Client: How does a nanobody grip a surface where greasy aromatic rings lie beside charged side chains that prefer water? The target is a YdhG-like domain-containing protein from Sphingomonadales.

Target sequence: MAQGNKTVATGEAVEDMLSRIEPPERQADARVLAALMARLSGEPATMWGPAIVGFGRYHYRYDSGREGDSLRIGFASRKAELVLYLAGLDDADMTALGKHRRGKGCLYVKRLRDIDMAALERLIIKSLAHMDEAYPR

Starting nanobody: QVQLQESGGGLVQAGGSLRLSCAASERSAFLIVMGWYRQAPGKEREFVATIQHIGLPEYADSVKGRFTISRDNAKNTVYLQMNSLKPEDTAVYYCAAEELGRRKSTDYWGQGTQVTVSS

The two are predicted to dock like this:
């Protein structure tokens, strides 16, 4: 079966996913992250596919005519780490964060205790501002 | 500018499998979508699969259940696992990517990699 169309989910669907996260300490981290992203974005948590929690939405359109929606910020709990979807960040932004890996438009963090939470808040705010500039509401 | 490099094409018997890879250059900006299109001789280029940077895939009906797209944002690379290949899958497969822009998205295309499925 092909993986994952976008779904719009209720808070119940998000809680179902969060409750299945292992181990308990990563579940606790995921709950902290969800609360933080909801607070900073002003958006409710929604499910994007079976495993991604998103906050806010934007619409994209290609020259080819293909189009779709995506989350403005979000995260997923992977087997070994949390993946934070935060676009618009530079290498210089990361100097105060603590232990992490980077990908294009995302950060990988094993545990929130490994990073500076004030620094993370700053990164989330910057990413939200970047998304507002790229895809105005 | 984003440069896309495909690899993994080749000749395979019907029922077989191939895995395509497409790496984007390090200097690229945020690529919100990466994907694969294909063009068979005498036909127009057609959509095969795309995947958002958050890992949400979409598939053409003709490949659902047989093809799996995935993406590694740390390596800025997209993959297409093609199983249960049919002669009808024979085509040049093109990697494509969409760069985030202020008002318009910018599309990039690779050079293509040949996939040939013999009966």
């Amino acid at each position: 079966m092909a993986q994952g169309n976008k779904t719009v989910a209720t808070g119940e669907a998000v809680e179902d996913m969060l409750s299945r996260i292992e181990p308990p300490e990563r579940q606790a981290d995921a709950r902290v992250l969800a609360a933080l992203m909801a607070r900073l974005s002003g958006e409710p948590a929604t499910m994007w596919g079976p495993a991604i929690v998103g906050f806010g939405r934007y619409h994209y359109r290609y020259d080819s005519g293909r189009e779709g929606d995506s989350l403005r910020i979000g995260f997923a709990s992977r087997k070994a780490e949390l993946v934070l979807y935060l676009a618009g960040l530079d290498d210089a932004d990361m100097t105060a964060l603590g232990k992490h890996r980077r990908g294009k438009g995302c950060l990988y963090v094993k545990r929130l205790r490994d990073i500076d939470m004030a620094a993370l808040e700053r990164l989330i705010i910057k990413s939200l501002a970047h998304m507002d500039e790229a895809y105005p509401r | 500018q984003v440069q896309l490099q495909e690899s993994g094409g080749g000749l395979v018997q019907a029922g077989g499998s191939l895995r395509l890879s497409c790496a984007a250059s390090e200097r690229s900006a945020f690529l919100i979508v990466m994907g694969w299109y294909r063009q068979a001789p005498g036909k127009e280029r057609e959509f095969v699969a795309t995947i958002q940077h958050i890992g949400l895939p979409e598939y053409a009906d003709s490949v659902k259940g047989r093809f799996t797209i995935s993406r590694d944002n740390a390596k800025n690379t997209v993959y297409l696992q093609m199983n249960s290949l049919k002669p009808e899958d024979t085509a040049v497969y093109y990697c494509a990517a969409e760069e985030l822009g202020r008002r318009k998205s910018t599309d990039y295309w690779g050079q293509g990699t040949q996939v040939t499925v013999s009966s």

Consultant: It has to cover the rings while leaving polar groups with partners. Every structure and binding effect discussed here is predicted, not measured. Numbering runs sequentially along each chain, without an antibody scheme. Each trial modifies the working design, the best-ranked variant so far, and is compared with it.

Client: Does I54L+Y59I+S105N improve binding, or is it a liability?

Consultant: It's a severe predicted liability. The binder's Ile54, in CDR2, originally rests against target Ile52, Leu71 and Tyr85. Binder Tyr59 has no steady partner, and Ser105 in CDR3 only grazes the target. The variant has no reliable modelled placement, and this trial cannot separate the mutations.

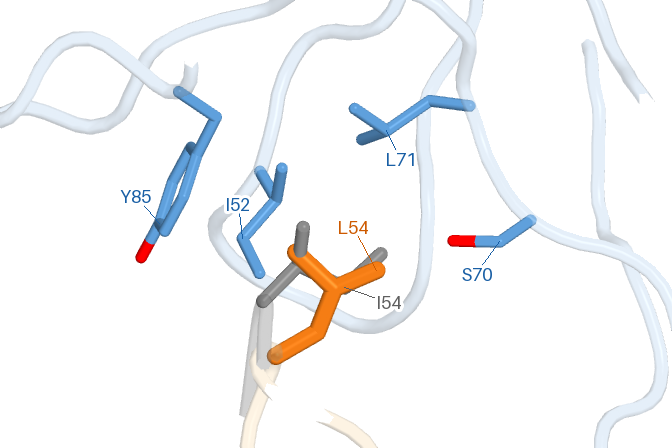
I54L, with the old side chain gray, the new one orange, and target Ile52, Leu71 and Tyr85 blue. Dashes in these pictures mark polar contacts in a single prediction; the text counts only contacts that most of the models share.

Client: What's your best estimate: does V33Y strengthen, weaken or preserve binding?

Consultant: Weakens, by this estimate. Val33 in CDR1 lies against target Tyr60 and Tyr62. A tyrosine may be too bulky beside those rings, though there is no trustworthy structure to confirm that.

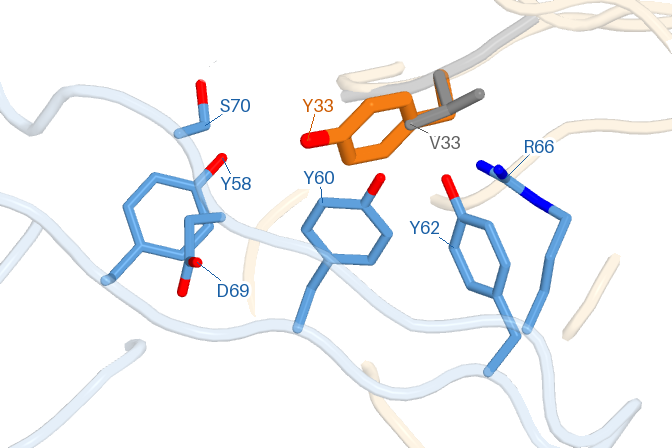
V33Y with target Tyr58, Tyr60 and Tyr62.

Client: Assess whether Q52Y+P57Q+E98I damages binding.

Consultant: It does; predicted binding suffers badly. Gln52 in CDR2 originally hydrogen-bonds to target Tyr60, Ser70 and the Asp69 backbone. Binder Pro57 has no steady contact, while Glu98 in CDR3 meets target Tyr62. Disrupting the glutamine's network is a plausible cause, but the variant cannot be placed with confidence.

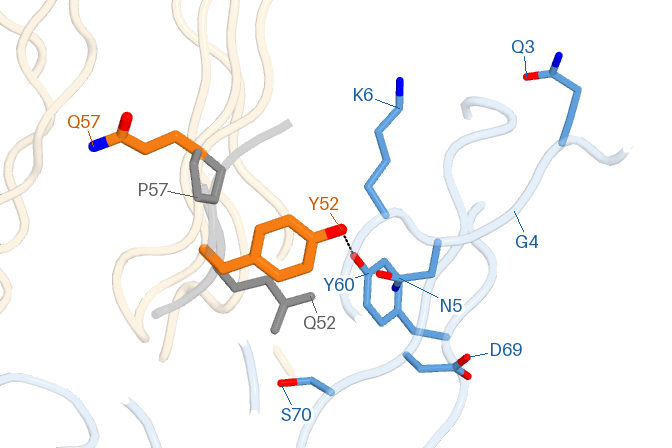
Q52Y+P57Q with target Tyr60, Asp69 and Ser70.

Client: Is G101K+D107Y an improvement or a liability?

Consultant: A liability, as modelled. In CDR3, Gly101 brushes target Ala134, and lysine finds no lasting partner. Tyr107 removes a negative charge near target Asp63 and leans on that residue and Tyr62. However, binder Ile32 and Tyr37 lose their packing on target Tyr60 and Arg66, and binder Arg102 loses its salt bridge to Glu133. Those losses may outweigh the gains.

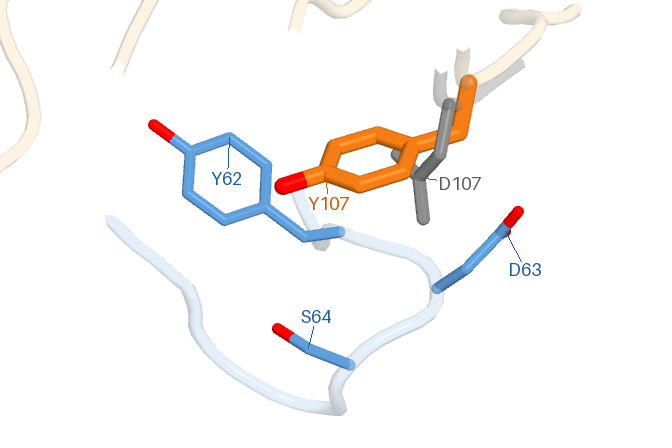
D107Y with target Tyr62, Asp63 and Ser64.

Client: Would you expect I54L alone to strengthen, weaken or preserve binding?

Consultant: Weaken it greatly, by this estimate. No dependable complex emerges, so this mutation is enough to account for the first trial. Isoleucine branches nearer the backbone than leucine does. That shape may let binder position 54 fit against the target's strands while keeping its backbone hydrogen bond to Tyr85.

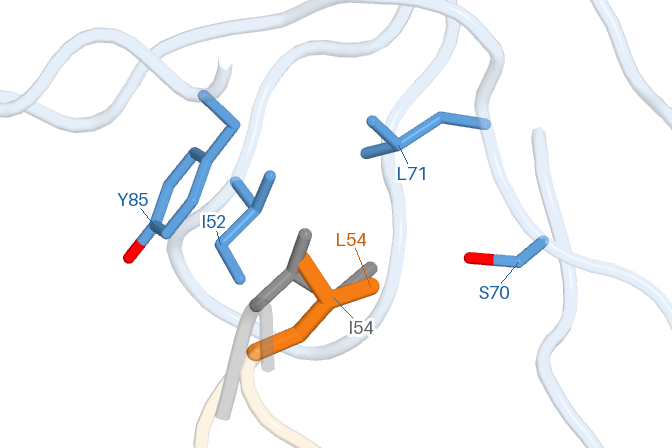
I54L with target Ile52, Ser70, Leu71 and Tyr85.

Client: Does V33M+E58Q+D107Y damage binding?

Consultant: It does; computed binding suffers. Methionine lengthens the side chain facing target Tyr60 and Tyr62, glutamine removes the charge behind CDR2's salt bridge to target Arg66, and tyrosine again adds bulk near target Asp63. Any could contribute, since the new arrangement is uncertain.

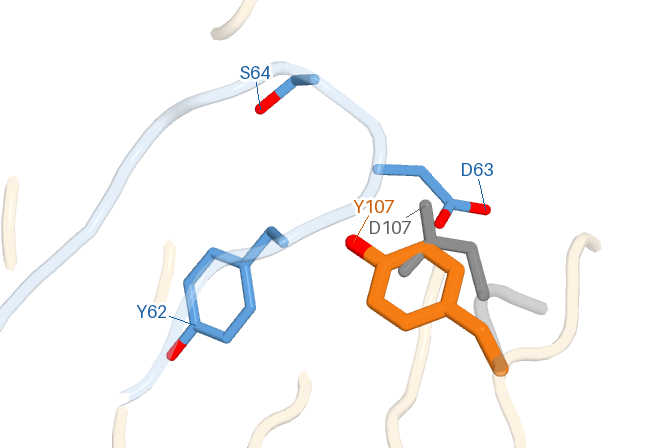
D107Y with target Tyr62, Asp63 and Ser64.

Client: Does F30T+E58Y+G101F improve binding, or is it a liability?

Consultant: It's a predicted liability. Phe30 in CDR1 covers target Ala87, Lys104 and Gly105, whereas threonine reaches only Gly105. The salt bridge to target Arg66 disappears, and neither new ring finds a steady partner. The binder seems to surrender contacts without compensation.

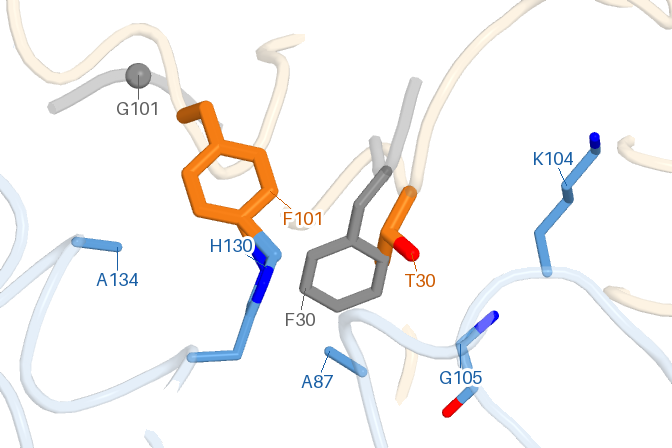
F30T+G101F with target Ala87, Lys104, Gly105 and Ala134.

Client: Could you estimate whether L100F+D107T strengthens, weakens or preserves binding?

Consultant: Strengthens, by this estimate, and both mutations enter the working design. Leu100 in CDR3 touches target His130, Ala134 and Tyr135, around a helix end; phenylalanine also reaches Met131, Tyr58 and Ala87. Binder Thr107 hydrogen-bonds to target Asp63, where aspartate presented a like charge. The binder's Gly101 backbone gains a bond to Tyr135, although the salt bridge to target Glu133 goes. Broader packing and relieved repulsion could both help.

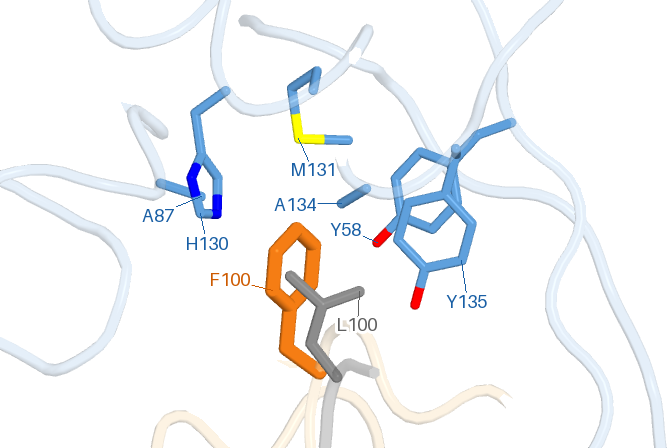
L100F with target His130, Met131, Ala134 and Tyr135.

Client: Assess whether S105W damages binding.

Consultant: It does; modelled binding suffers. Binder Ser105 now touches target Tyr62 and shares a backbone hydrogen bond with Asp63. Tryptophan keeps both and adds target Arg61 and Tyr135, so the contacts don't explain the decline.

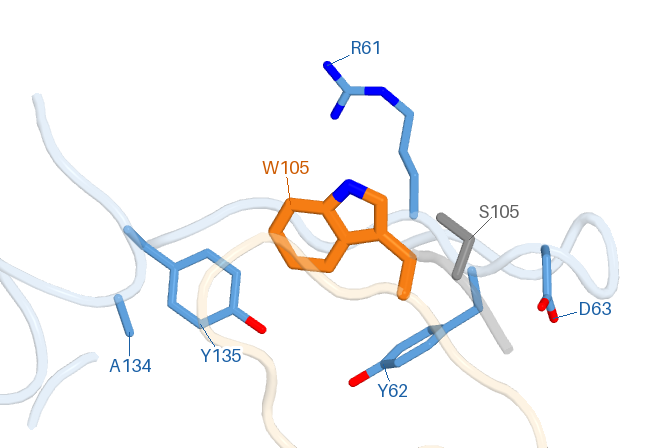
S105W with target Arg61, Tyr62, Asp63 and Tyr135.

Client: Does E98M improve binding, or is it a liability?

Consultant: It improves predicted binding and joins the working design. Binder Glu98 lies against target Tyr62 with its charge close to Asp63. Methionine retains the ring contact and also reaches target Arg66. A neutral, flexible chain probably suits this spot because it packs without repelling the aspartate.

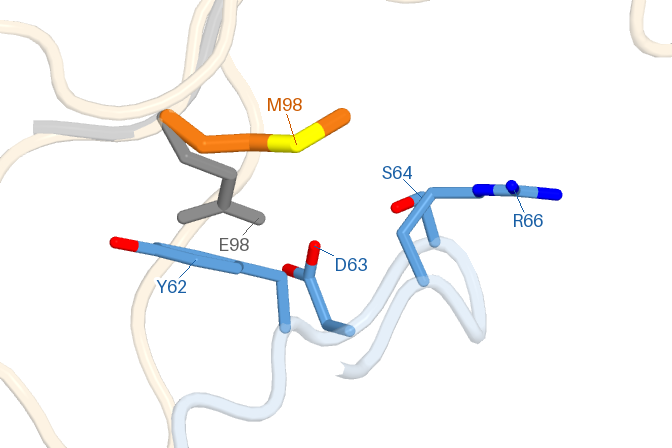
E98M with target Tyr62, Asp63 and Arg66.

Client: What's your estimate for S28T+E99R+F100L: stronger, weaker or preserved binding?

Consultant: Weaker, by this estimate. Binder position 28 still only skims target Lys104, and position 99 keeps its backbone bond to target Tyr62. Leu100 still covers the helix end. Elsewhere, binder Ile54 loses its backbone bond to Tyr85, which may matter, but no single mutation can be blamed.

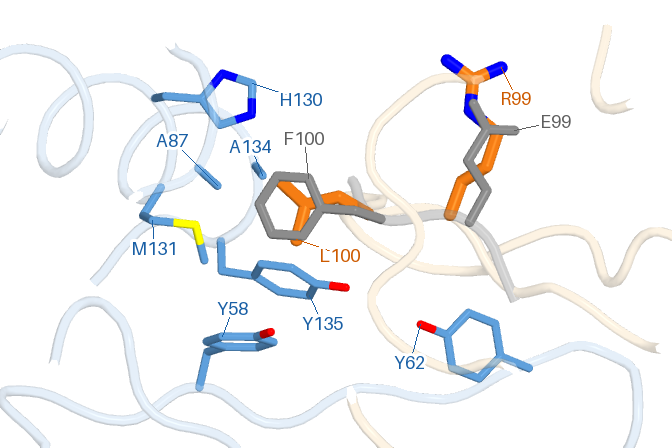
F100L+E99R with target Tyr62, His130, Met131 and Tyr135.

Client: Assess whether S28T+F30L+H53Y damages binding.

Consultant: It doesn't; predicted binding improves, and the working design takes all three. Thr28 in CDR1 gains a backbone hydrogen bond to target Lys104. Leu30 keeps target Lys104 and Gly105 but releases Ala87. In CDR2, Tyr53 settles against target Tyr85 and Gly105, which histidine only brushes, while Ile54 loses target Ile52. A closer fit around this target loop may explain the gain, though the credit cannot be divided.

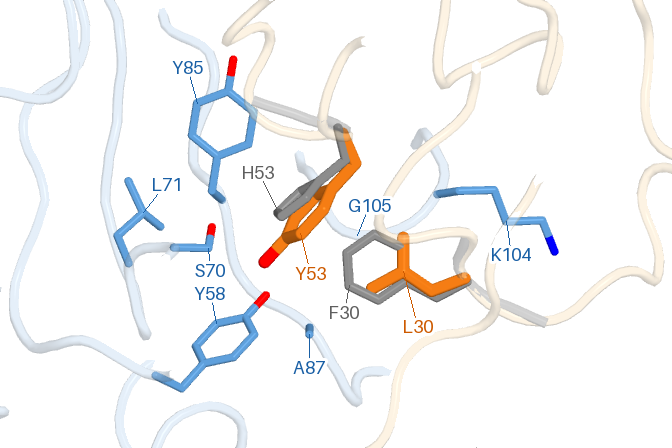
F30L+H53Y with target Tyr85, Ala87, Lys104 and Gly105.

Client: Is S105N an improvement or a liability?

Consultant: Neither; it's predicted to be about neutral, so serine stays. Both residues make the same backbone-to-backbone hydrogen bond with target Asp63, which may be why either small polar side chain serves.

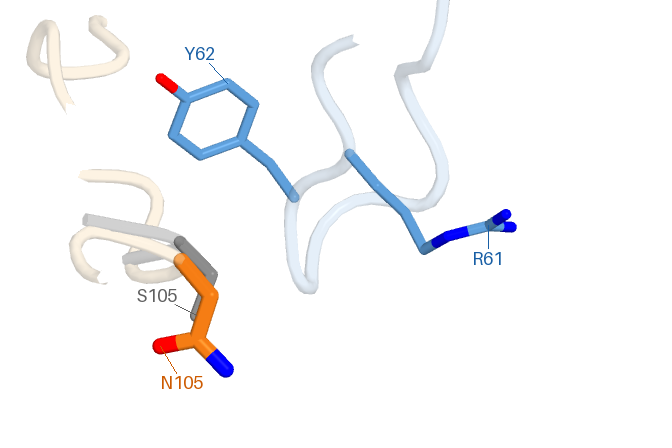
S105N with target Arg61 and Tyr62.

Client: Would you expect I54Q+L56F to strengthen, weaken or preserve binding?

Consultant: Weaken it sharply, by this estimate. Binder Gln54 keeps target Leu71 and Tyr85 and hydrogen-bonds to Ser70, but loses the backbone bond to Tyr85. Binder Leu56 touches target Trp48; phenylalanine adds Asn5, Ile52 and Leu71. Meanwhile, binder Thr107 loses its bonds to Ser64, and Arg102 leaves target Tyr135. An amide in a greasy patch may be costly, or the larger ring may shift the binder.

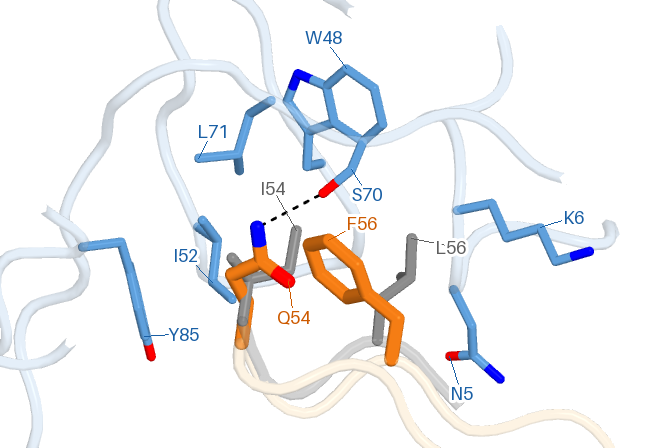
I54Q+L56F with target Trp48, Ile52, Ser70, Leu71 and Tyr85.

Client: Does M98F damage binding?

Consultant: It does; computed binding suffers, so methionine stays. Either residue meets target Tyr62, but other contacts rearrange. Binder Phe100 leaves target Ala87 and picks up Tyr60, Arg61 and Tyr62, while binder Ile32 and Gln52 lose packing on Tyr58 and Tyr60 respectively. A rigid ring may be harder to accommodate here.

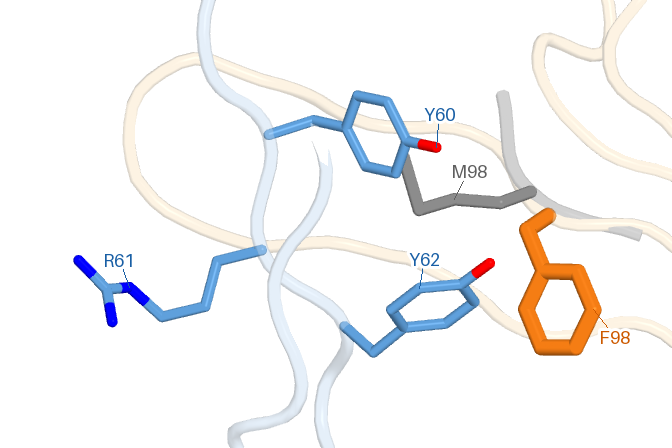
M98F with target Tyr60, Arg61 and Tyr62.

Client: Which variant ranks highest overall?

Consultant: The one carrying S28T+F30L+H53Y+E98M+L100F+D107T. Its predicted binding is far better than the start's, with a confidently modelled interface.

Final sequence: QVQLQESGGGLVQAGGSLRLSCAASERTALLIVMGWYRQAPGKEREFVATIQYIGLPEYADSVKGRFTISRDNAKNTVYLQMNSLKPEDTAVYYCAAMEFGRRKSTTYWGQGTQVTVSS

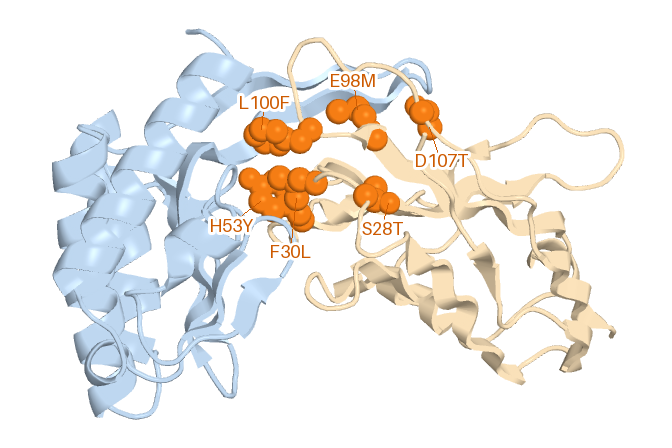
The final complex, with the target pale blue, the binder pale orange, and side chains that differ from the start as orange spheres.

Client: So what does this target want from a binder?

Consultant: In CDR2, the predictions favor isoleucine at 54, against target Leu71 and Tyr85; even leucine fares badly. The best variant also keeps Gln52 for hydrogen bonding, Leu56 against target Trp48 and Glu58 opposite target Arg66, though none is tested alone.

In CDR3, they favor flexible, uncharged methionine at 98. With support only from combinations, they also favor aromatic Phe100 at the target's helix end and small, neutral Thr107 bonding to target Asp63 and Ser64. Binder Thr28, Leu30 and Tyr53 are likewise favored as a group around target Lys104 and Gly105.

They disfavor large rings at binder positions 33, 98 and 105, and apparently negative charge near target Asp63. Extra contacts alone are no guarantee of better predicted binding: each side chain should fit without disturbing the packing and hydrogen bonds around it.